Designing a nanobody against TraR

The target is the conjugal transfer protein TraR from Rheinheimera, or possibly one domain of it. Its sequence is: MPLHTTQYYQQKLELELAQIQQKIISCLQQSHDSDYLLLAKKLQADSVMKWPELMSGVFSEQLKDYRHRLEQLEASLSQIQIGLYGYCADCEAELSAELLELDPAQQRCNRCRKS

The binder is a nanobody, which starts as: QVQLVESGGSLVQPGGSLRLSCAASGRDFFILIMGWFRQAPGKEREFVAAINWHTGGTNYADSAKGRFTLSRDNTKNTVYLQMNSLKPDDTAVYYCAAARRAGGFREPEDYDYWGQGTQVTVSS

The two are predicted to dock like this:
């Protein structure tokens, strides 16, 4: 039996998305780099769906990790919209409840992640 | 790079409680999952519990369920493992670990950063 509804996971994903957005802006604004300060303004003026593209040139490992996490969160939210949430992107097997409880943005099952 | 520092390990009587802490520090780091592992002498490192840094979602090994509780304080970049009803079998060095990426969480290989460990001893 699934532990929770898709709406439960959607709420978790949306909460994390908002948190990651706030952390990205804070990181850019604290950098004292004029290009990053400009990037922060561009991000705040655009849809979050465009943020990974706008961040493609960042060099900080932390910002690269935030960009990657945004991509995962947005992909999972997109899967919810099309009714495919909870299935492995590669083999289409159901993702375990255990994986989704710990990480609702998990895209691949253990087997496909390892290959 | 991140540094993980465990604390709170101690000698305790069976049935007692301990609270372990793991503080993360460093520059320019990202953590998605924090985990606790333990290693008794002569045994392999064993999964205890994991928590999602951002959502607070948790998972516990069967041996920990009902006795151990993970929590987080993101203002201090710290996770806590509350261990109740301790048994001699819980005696081990407890290691904090952190992962940057989504994936598995039950194997040591799933984690990118490790602390030095804190000794927990439950006298028999």
């Amino acid at each position: 039996m699934p532990l929770h509804t898709t709406q439960y996971y959607q709420q978790k994903l949306e909460l994390e998305l908002a948190q990651i957005q706030q952390k990205i802006i804070s990181c850019l604004q604290q950098s004292h780099d004029s290009d990053y300060l400009l990037l922060a303004k561009k991000l705040q003026a655009d849809s979050v769906m465009k943020w990974p593209e706008l961040m493609s040139g960042v060099f900080s490992e932390q910002l690269k990790d935030y960009r990657h996490r945004l991509e995962q969160l947005e992909a999972s939210l997109s899967q919810i919209q099309i009714g495919l949430y909870g299935y492995c992107a590669d083999c289409e097997a159901e993702l375990s409840a255990e994986l989704l409880e710990l990480d609702p943005a998990q895209q691949r099952c253990n087997r496909c992640r390892k290959s | 790079q991140v540094q993980l520092v465990e604390s709170g390990g101690s000698l305790v009587q069976p049935g007692g409680s301990l609270r372990l802490s793991c503080a993360a520090s460093g520059r320019d780091f990202f953590i998605l999952i924090m985990g606790w592992f333990r290693q008794a002498p002569g045994k392999e490192r064993e999964f205890v519990a994991a928590i999602n840094w951002h959502t607070g979602g948790t998972n516990y090994a069967d041996s920990a369920k009902g006795r151990f509780t993970l929590s987080r304080d993101n203002t201090k970049n710290t996770v806590y493992l509350q261990m109740n009803s301790l048994k001699p079998d819980d005696t081990a060095v407890y290691y904090c670990a952190a992962a940057r990426r989504a994936g598995g969480f039950r194997e040591p290989e799933d984690y990118d950063y490790w602390g030095q460990g804190t000794q927990v001893t439950v006298s028999s």

The site is mostly helical. On one side, target D65, Y66 and R69 meet binder F30, and D65 forms salt bridges with binder R100 and R101. On the other, target L102 lies against binder I33, A50, N52 and F105. Numbering runs sequentially along each chain, without an antibody scheme.

All structures and binding effects here are computed, not measured, and may be mistaken. Each trial modifies the best design so far, called the reference, and its substitutions carry forward only if the variant does better.

Trial 1. Problem: Do you think L32I/G103Y/G104S pushes affinity up or down? Solution: Far down, by prediction. In CDR1, I32 keeps leucine's contact with target R69. In CDR3, Y103 trades glycine's backbone hydrogen bond to target Q106 for a hydrogen bond and packing with target R113, while position 104 stays marginal. The loop may need glycine's flexibility, though no single substitution can be blamed.

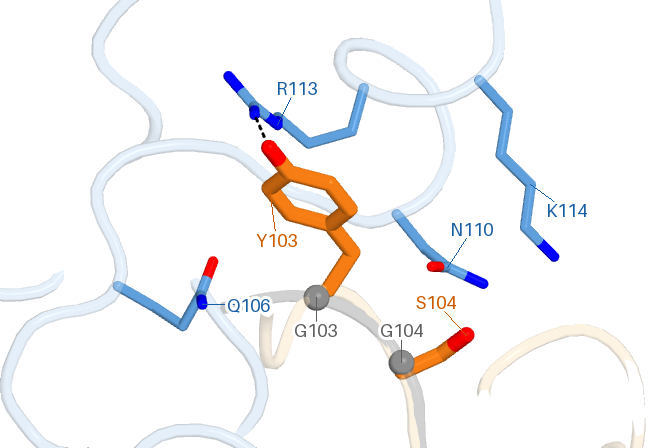
G103Y/G104S near target Q106, N110 and R113, with old side chains gray, new ones orange and target residues blue. In every panel, a dashed line is a polar contact in that particular model; the description keeps to bonds found in a majority of the models.

Trial 2. Problem: Is the F29V/H54Y/R100T variant a stronger or a weaker candidate? Solution: Neither; its predicted binding is about the same. In CDR2, Y54 keeps histidine's contact with target E16, reaches Q19 and I20, and adds a backbone hydrogen bond to Q19. However, binder position 29 loses its hydrogen bond to target Q62, position 100 its salt bridge to target D65, and R101 its packing against target H68. Gains and losses may cancel.

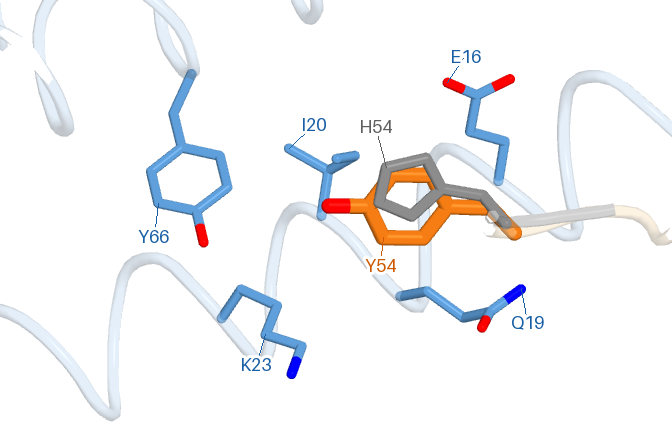
H54Y beside target E16, Q19 and I20.

Trial 3. Problem: Would H54M be a step backward? Solution: No, the prediction is more like standing still. Where histidine meets target E16, methionine also extends along Q19, I20 and K23, and binder F30 picks up target I20. A wider contact area brings no evident benefit here.

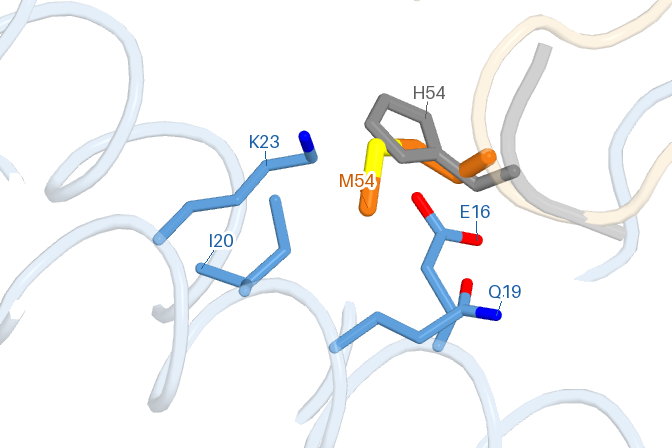
H54M with target E16, Q19, I20 and K23.

Trial 4. Problem: Which way does R101I move affinity? Solution: Down, as modelled. This CDR3 arginine forms a salt bridge with target D65 and rests against H68. Isoleucine, shorter and uncharged, only grazes H68, so the lost charge pairing and reach probably explain the decline.

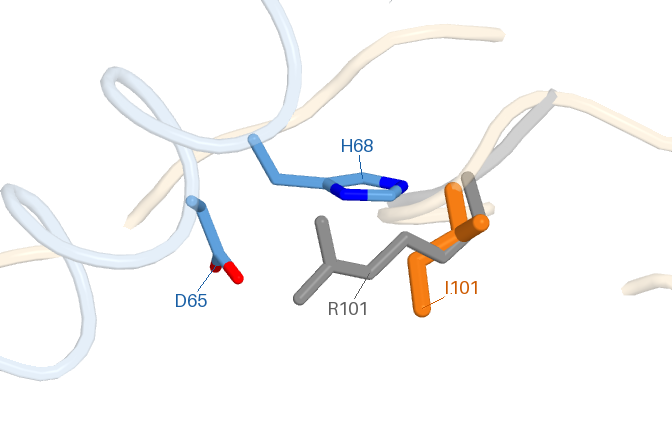
R101I next to target D65 and H68.

Trial 5. Problem: Does A50L make a stronger or a weaker candidate? Solution: Much weaker, the prediction suggests. Alanine in CDR2 sits against target L102, whereas the leucine variant cannot be placed reliably on the target. Other binder side chains already surround L102, so there may be no room for a larger one.

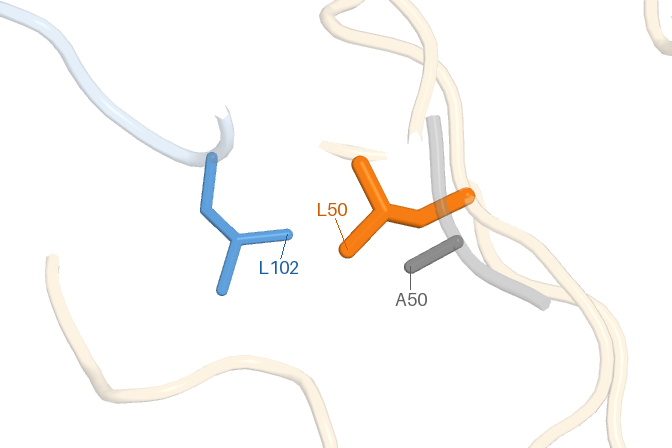
A50L and target L102.

Trial 6. Problem: Would F30K set the binder back? Solution: Yes, predicted binding worsens sharply. The CDR1 phenylalanine lies against target D65, Y66 and R69; with lysine, no dependable binding arrangement emerges. Lysine could in principle pair with D65, but it gives up a broad nonpolar surface and may be repelled by R69.

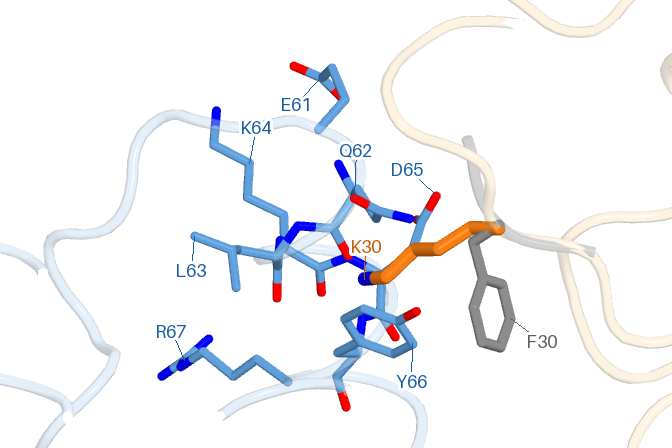
F30K, with the variant laid onto the earlier design's pose, near target K64, D65 and Y66.

Trial 7. Problem: What is your guess for F29V, affinity up or down? Solution: Down, in the computation. The backbone hydrogen bond from this CDR1 position to target Q62 survives, so the contacts do not explain the loss. Since trial 2 includes F29V and comes out level, its other substitutions may compensate.

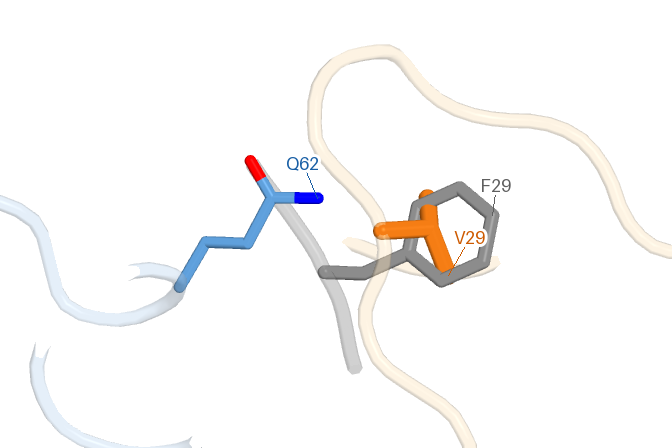
F29V beside target Q62.

Trial 8. Problem: Would T55I give a stronger or a weaker binder? Solution: Neither; it is predicted to be equivalent. Threonine in CDR2 touches target P104, and isoleucine keeps that contact while adding K12 and E16. These charged neighbours perhaps offer little reward for extra nonpolar surface.

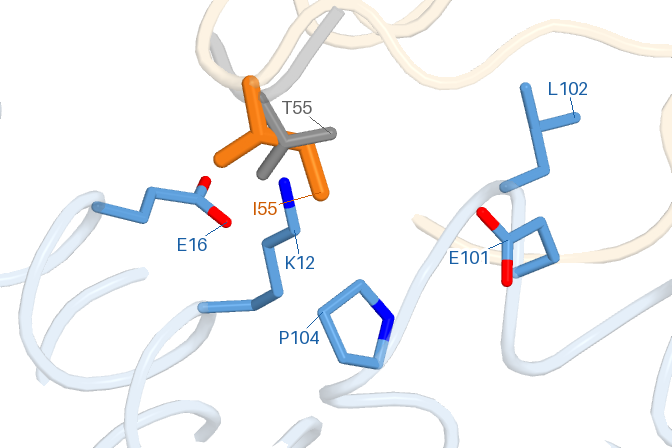
T55I among target K12, E16 and P104.

Trial 9. Problem: Is D28M a step backward? Solution: Yes, a large one for expected binding. The CDR1 aspartate only brushes target S60 and Q62, yet the methionine variant has no trustworthy placement. Such light contacts cannot account for this; the aspartate might help shape its own loop.

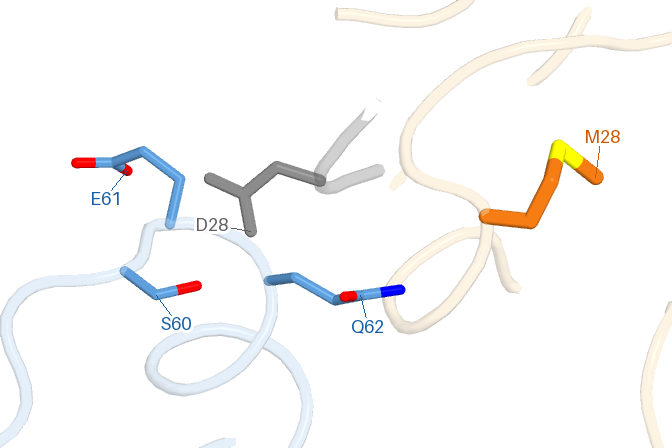
D28M, with the variant laid onto the earlier design's pose, near target S60, E61 and Q62.

Trial 10. Problem: Would you say T55S raises or lowers affinity? Solution: Neither, by prediction. Serine exchanges threonine's contact with target P104 for a backbone hydrogen bond to target K12, and binder R100 gains a salt bridge with target E61. Taken with trial 8, this suggests a tolerant position.

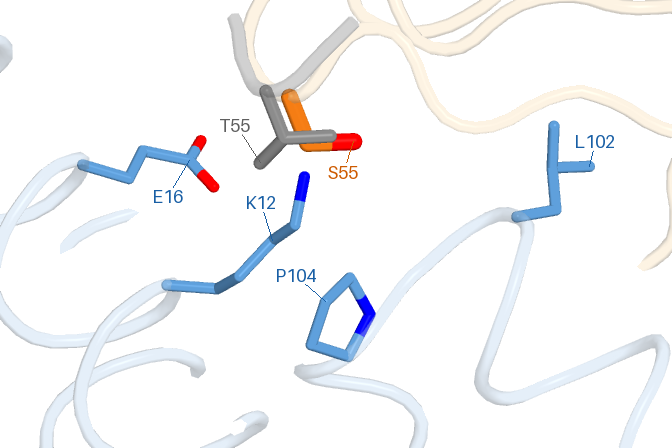
T55S with target K12, E16 and P104.

Trial 11. Problem: Is H54I/N59D/F105E a stronger or a weaker candidate? Solution: Weaker, as computed. Binder I54 adds target Q19, D59 settles against target L102, and binder F30 and T55 gain contacts too. But where F105 in CDR3 covers target E98, L99 and L102, glutamate keeps only L102 and sits near the like charge of D103. That is a plausible cause, although F105E is never tested alone.

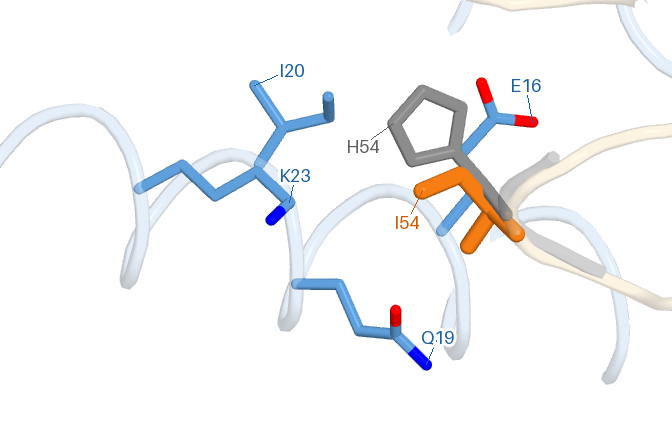
H54I near target E16, Q19 and I20.

Trial 12. Problem: Does the binder lose ground with F29N? Solution: Yes, predicted binding is far worse. The backbone hydrogen bond to target Q62 gives way to a faint touch. Because valine keeps that bond in trial 7 and still does worse, the ring itself may matter, perhaps by supporting CDR1.

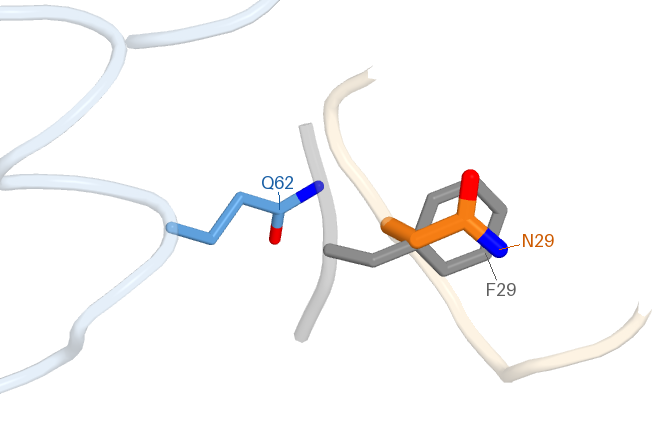
F29N beside target Q62.

Trial 13. Problem: In your view, does I33F/H54Y/T55N push affinity up or down? Solution: Up, by prediction, and this becomes the reference. In CDR1, F33 keeps isoleucine's contact with target L102 and adds D103. Y54 again reaches target Q19 and I20, while N55 leaves target P104 to hydrogen-bond with E16. Binder N59 now meets target L102 and the backbone of E98, and binder K65 forms a salt bridge with E98. A fuller fit around L102 may help, but the credit belongs to the combination.

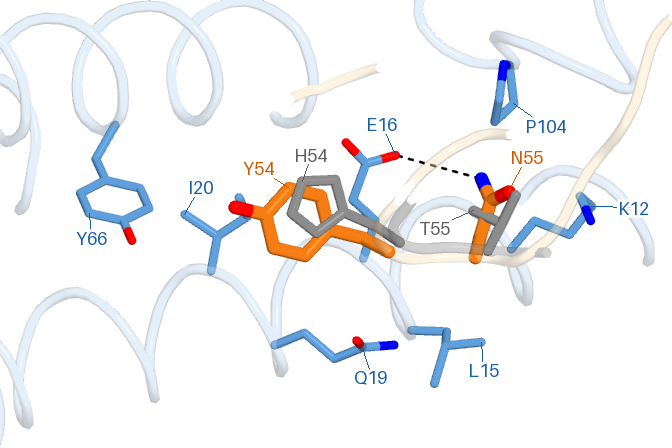
H54Y/T55N with target E16, Q19, I20 and P104.

Trial 14. Problem: Would F30M make a stronger or a weaker candidate? Solution: Stronger, as modelled, so it carries forward. Methionine touches the same target residues as phenylalanine, D65, Y66 and R69, and binder R100 gains packing against D65. Being flexible but, unlike lysine, uncharged, it may fit this surface more comfortably, though the similar contacts leave the reason uncertain.

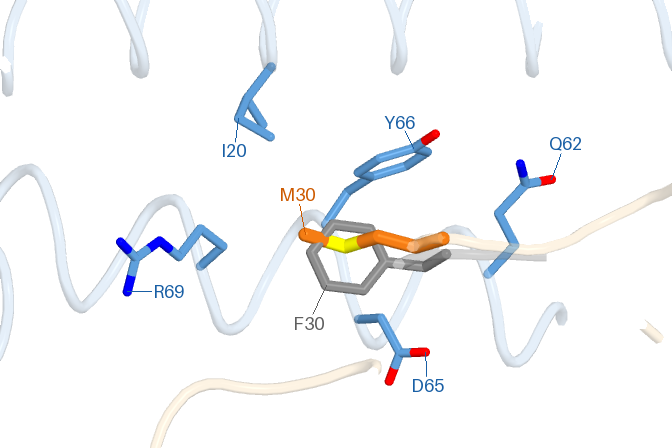
F30M against target D65, Y66 and R69.

Trial 15. Problem: Would R101Y be a step backward? Solution: Yes, computed binding worsens. Tyrosine preserves arginine's packing against target D65 and H68 but loses the salt bridge with D65. Together with R101I, this points to positive charge as the useful feature in this pose.

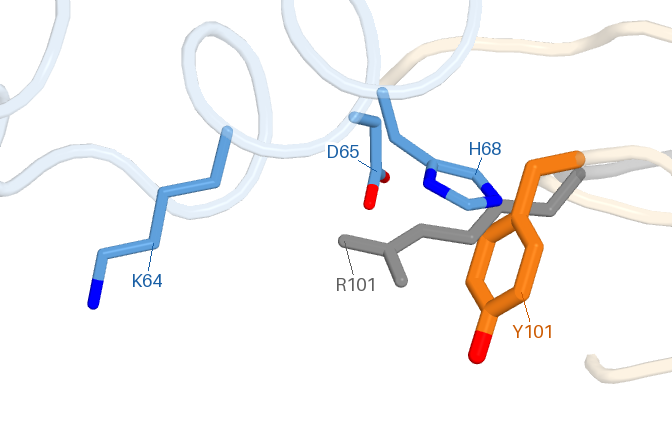
R101Y near target K64, D65 and H68.

Trial 16. Problem: Where do you expect M30F/R100T/A102G to take affinity? Solution: Up, by prediction, giving a new reference with a shifted pose. The restored F30 meets target K64, D65 and H68, leaving methionine's Y66 and R69. T100 gives up arginine's salt bridges to target E61 and D65, and binder R27 takes them over. G102 replaces alanine's glancing contacts with a backbone hydrogen bond to target R113. Binder F29 loses its bond to target Q62, and L32 and A50 their packing against target R69 and L102. The rearrangement may explain why undoing F30M is acceptable here, but no substitution is isolated.

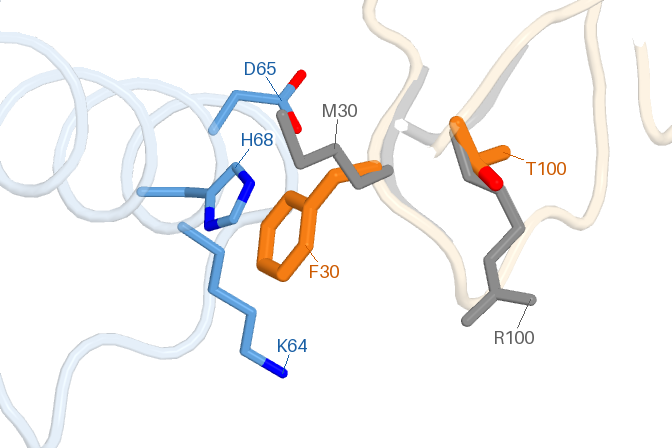
M30F/R100T, with the old binder laid onto the new pose, near target K64, D65 and H68.

The best design overall comes from trial 16 and differs from the start by I33F/H54Y/T55N/R100T/A102G. It is predicted to bind far better than the start, with a confidently modelled interface. Its sequence is: QVQLVESGGSLVQPGGSLRLSCAASGRDFFILFMGWFRQAPGKEREFVAAINWYNGGTNYADSAKGRFTLSRDNTKNTVYLQMNSLKPDDTAVYYCAAATRGGGFREPEDYDYWGQGTQVTVSS

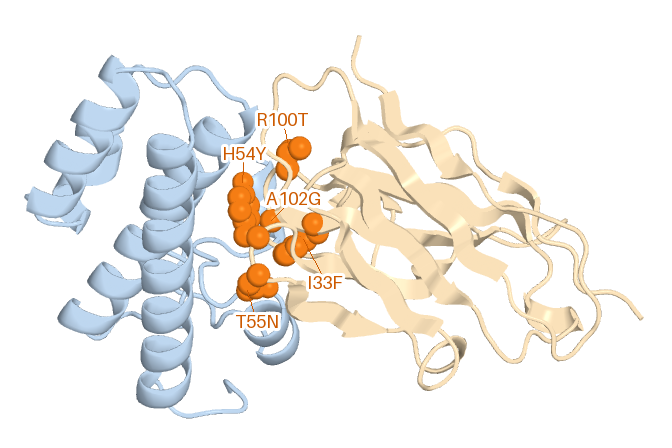
The whole final complex, target pale blue and binder pale orange, with side chains that differ from the start as orange spheres.

What does this target want from a binder? The predictions favor nonpolar cover for target L99 and L102, supplied by aromatic F33 and F105, with binder N52 hydrogen-bonding to the L102 backbone. They also favor large uncharged side chains around target D65: F30 and Y54, the latter now against D65 and R69.

Around this packing, they favor complementary polar groups. Binder R27 pairs with target E61 and D65, binder R106 with target E98, and binder D110 with target R113, while binder N55 and N77 hydrogen-bond to target E16 and E61, respectively. Binder glycines 102 and 103 offer their backbone to target R113, Q106 and N110. Charge pairing depends on pose: binder R101, earlier the partner of target D65, ends up near the like charge of target R113.

The predictions disfavor added bulk at binder position 50, lysine at 30, and removing an arginine from target D65 without some compensation. With less certainty, they argue against an acid at 105 and larger residues at 103 and 104. They also favor keeping binder D28 and F29, which appear to matter more than their light contacts suggest.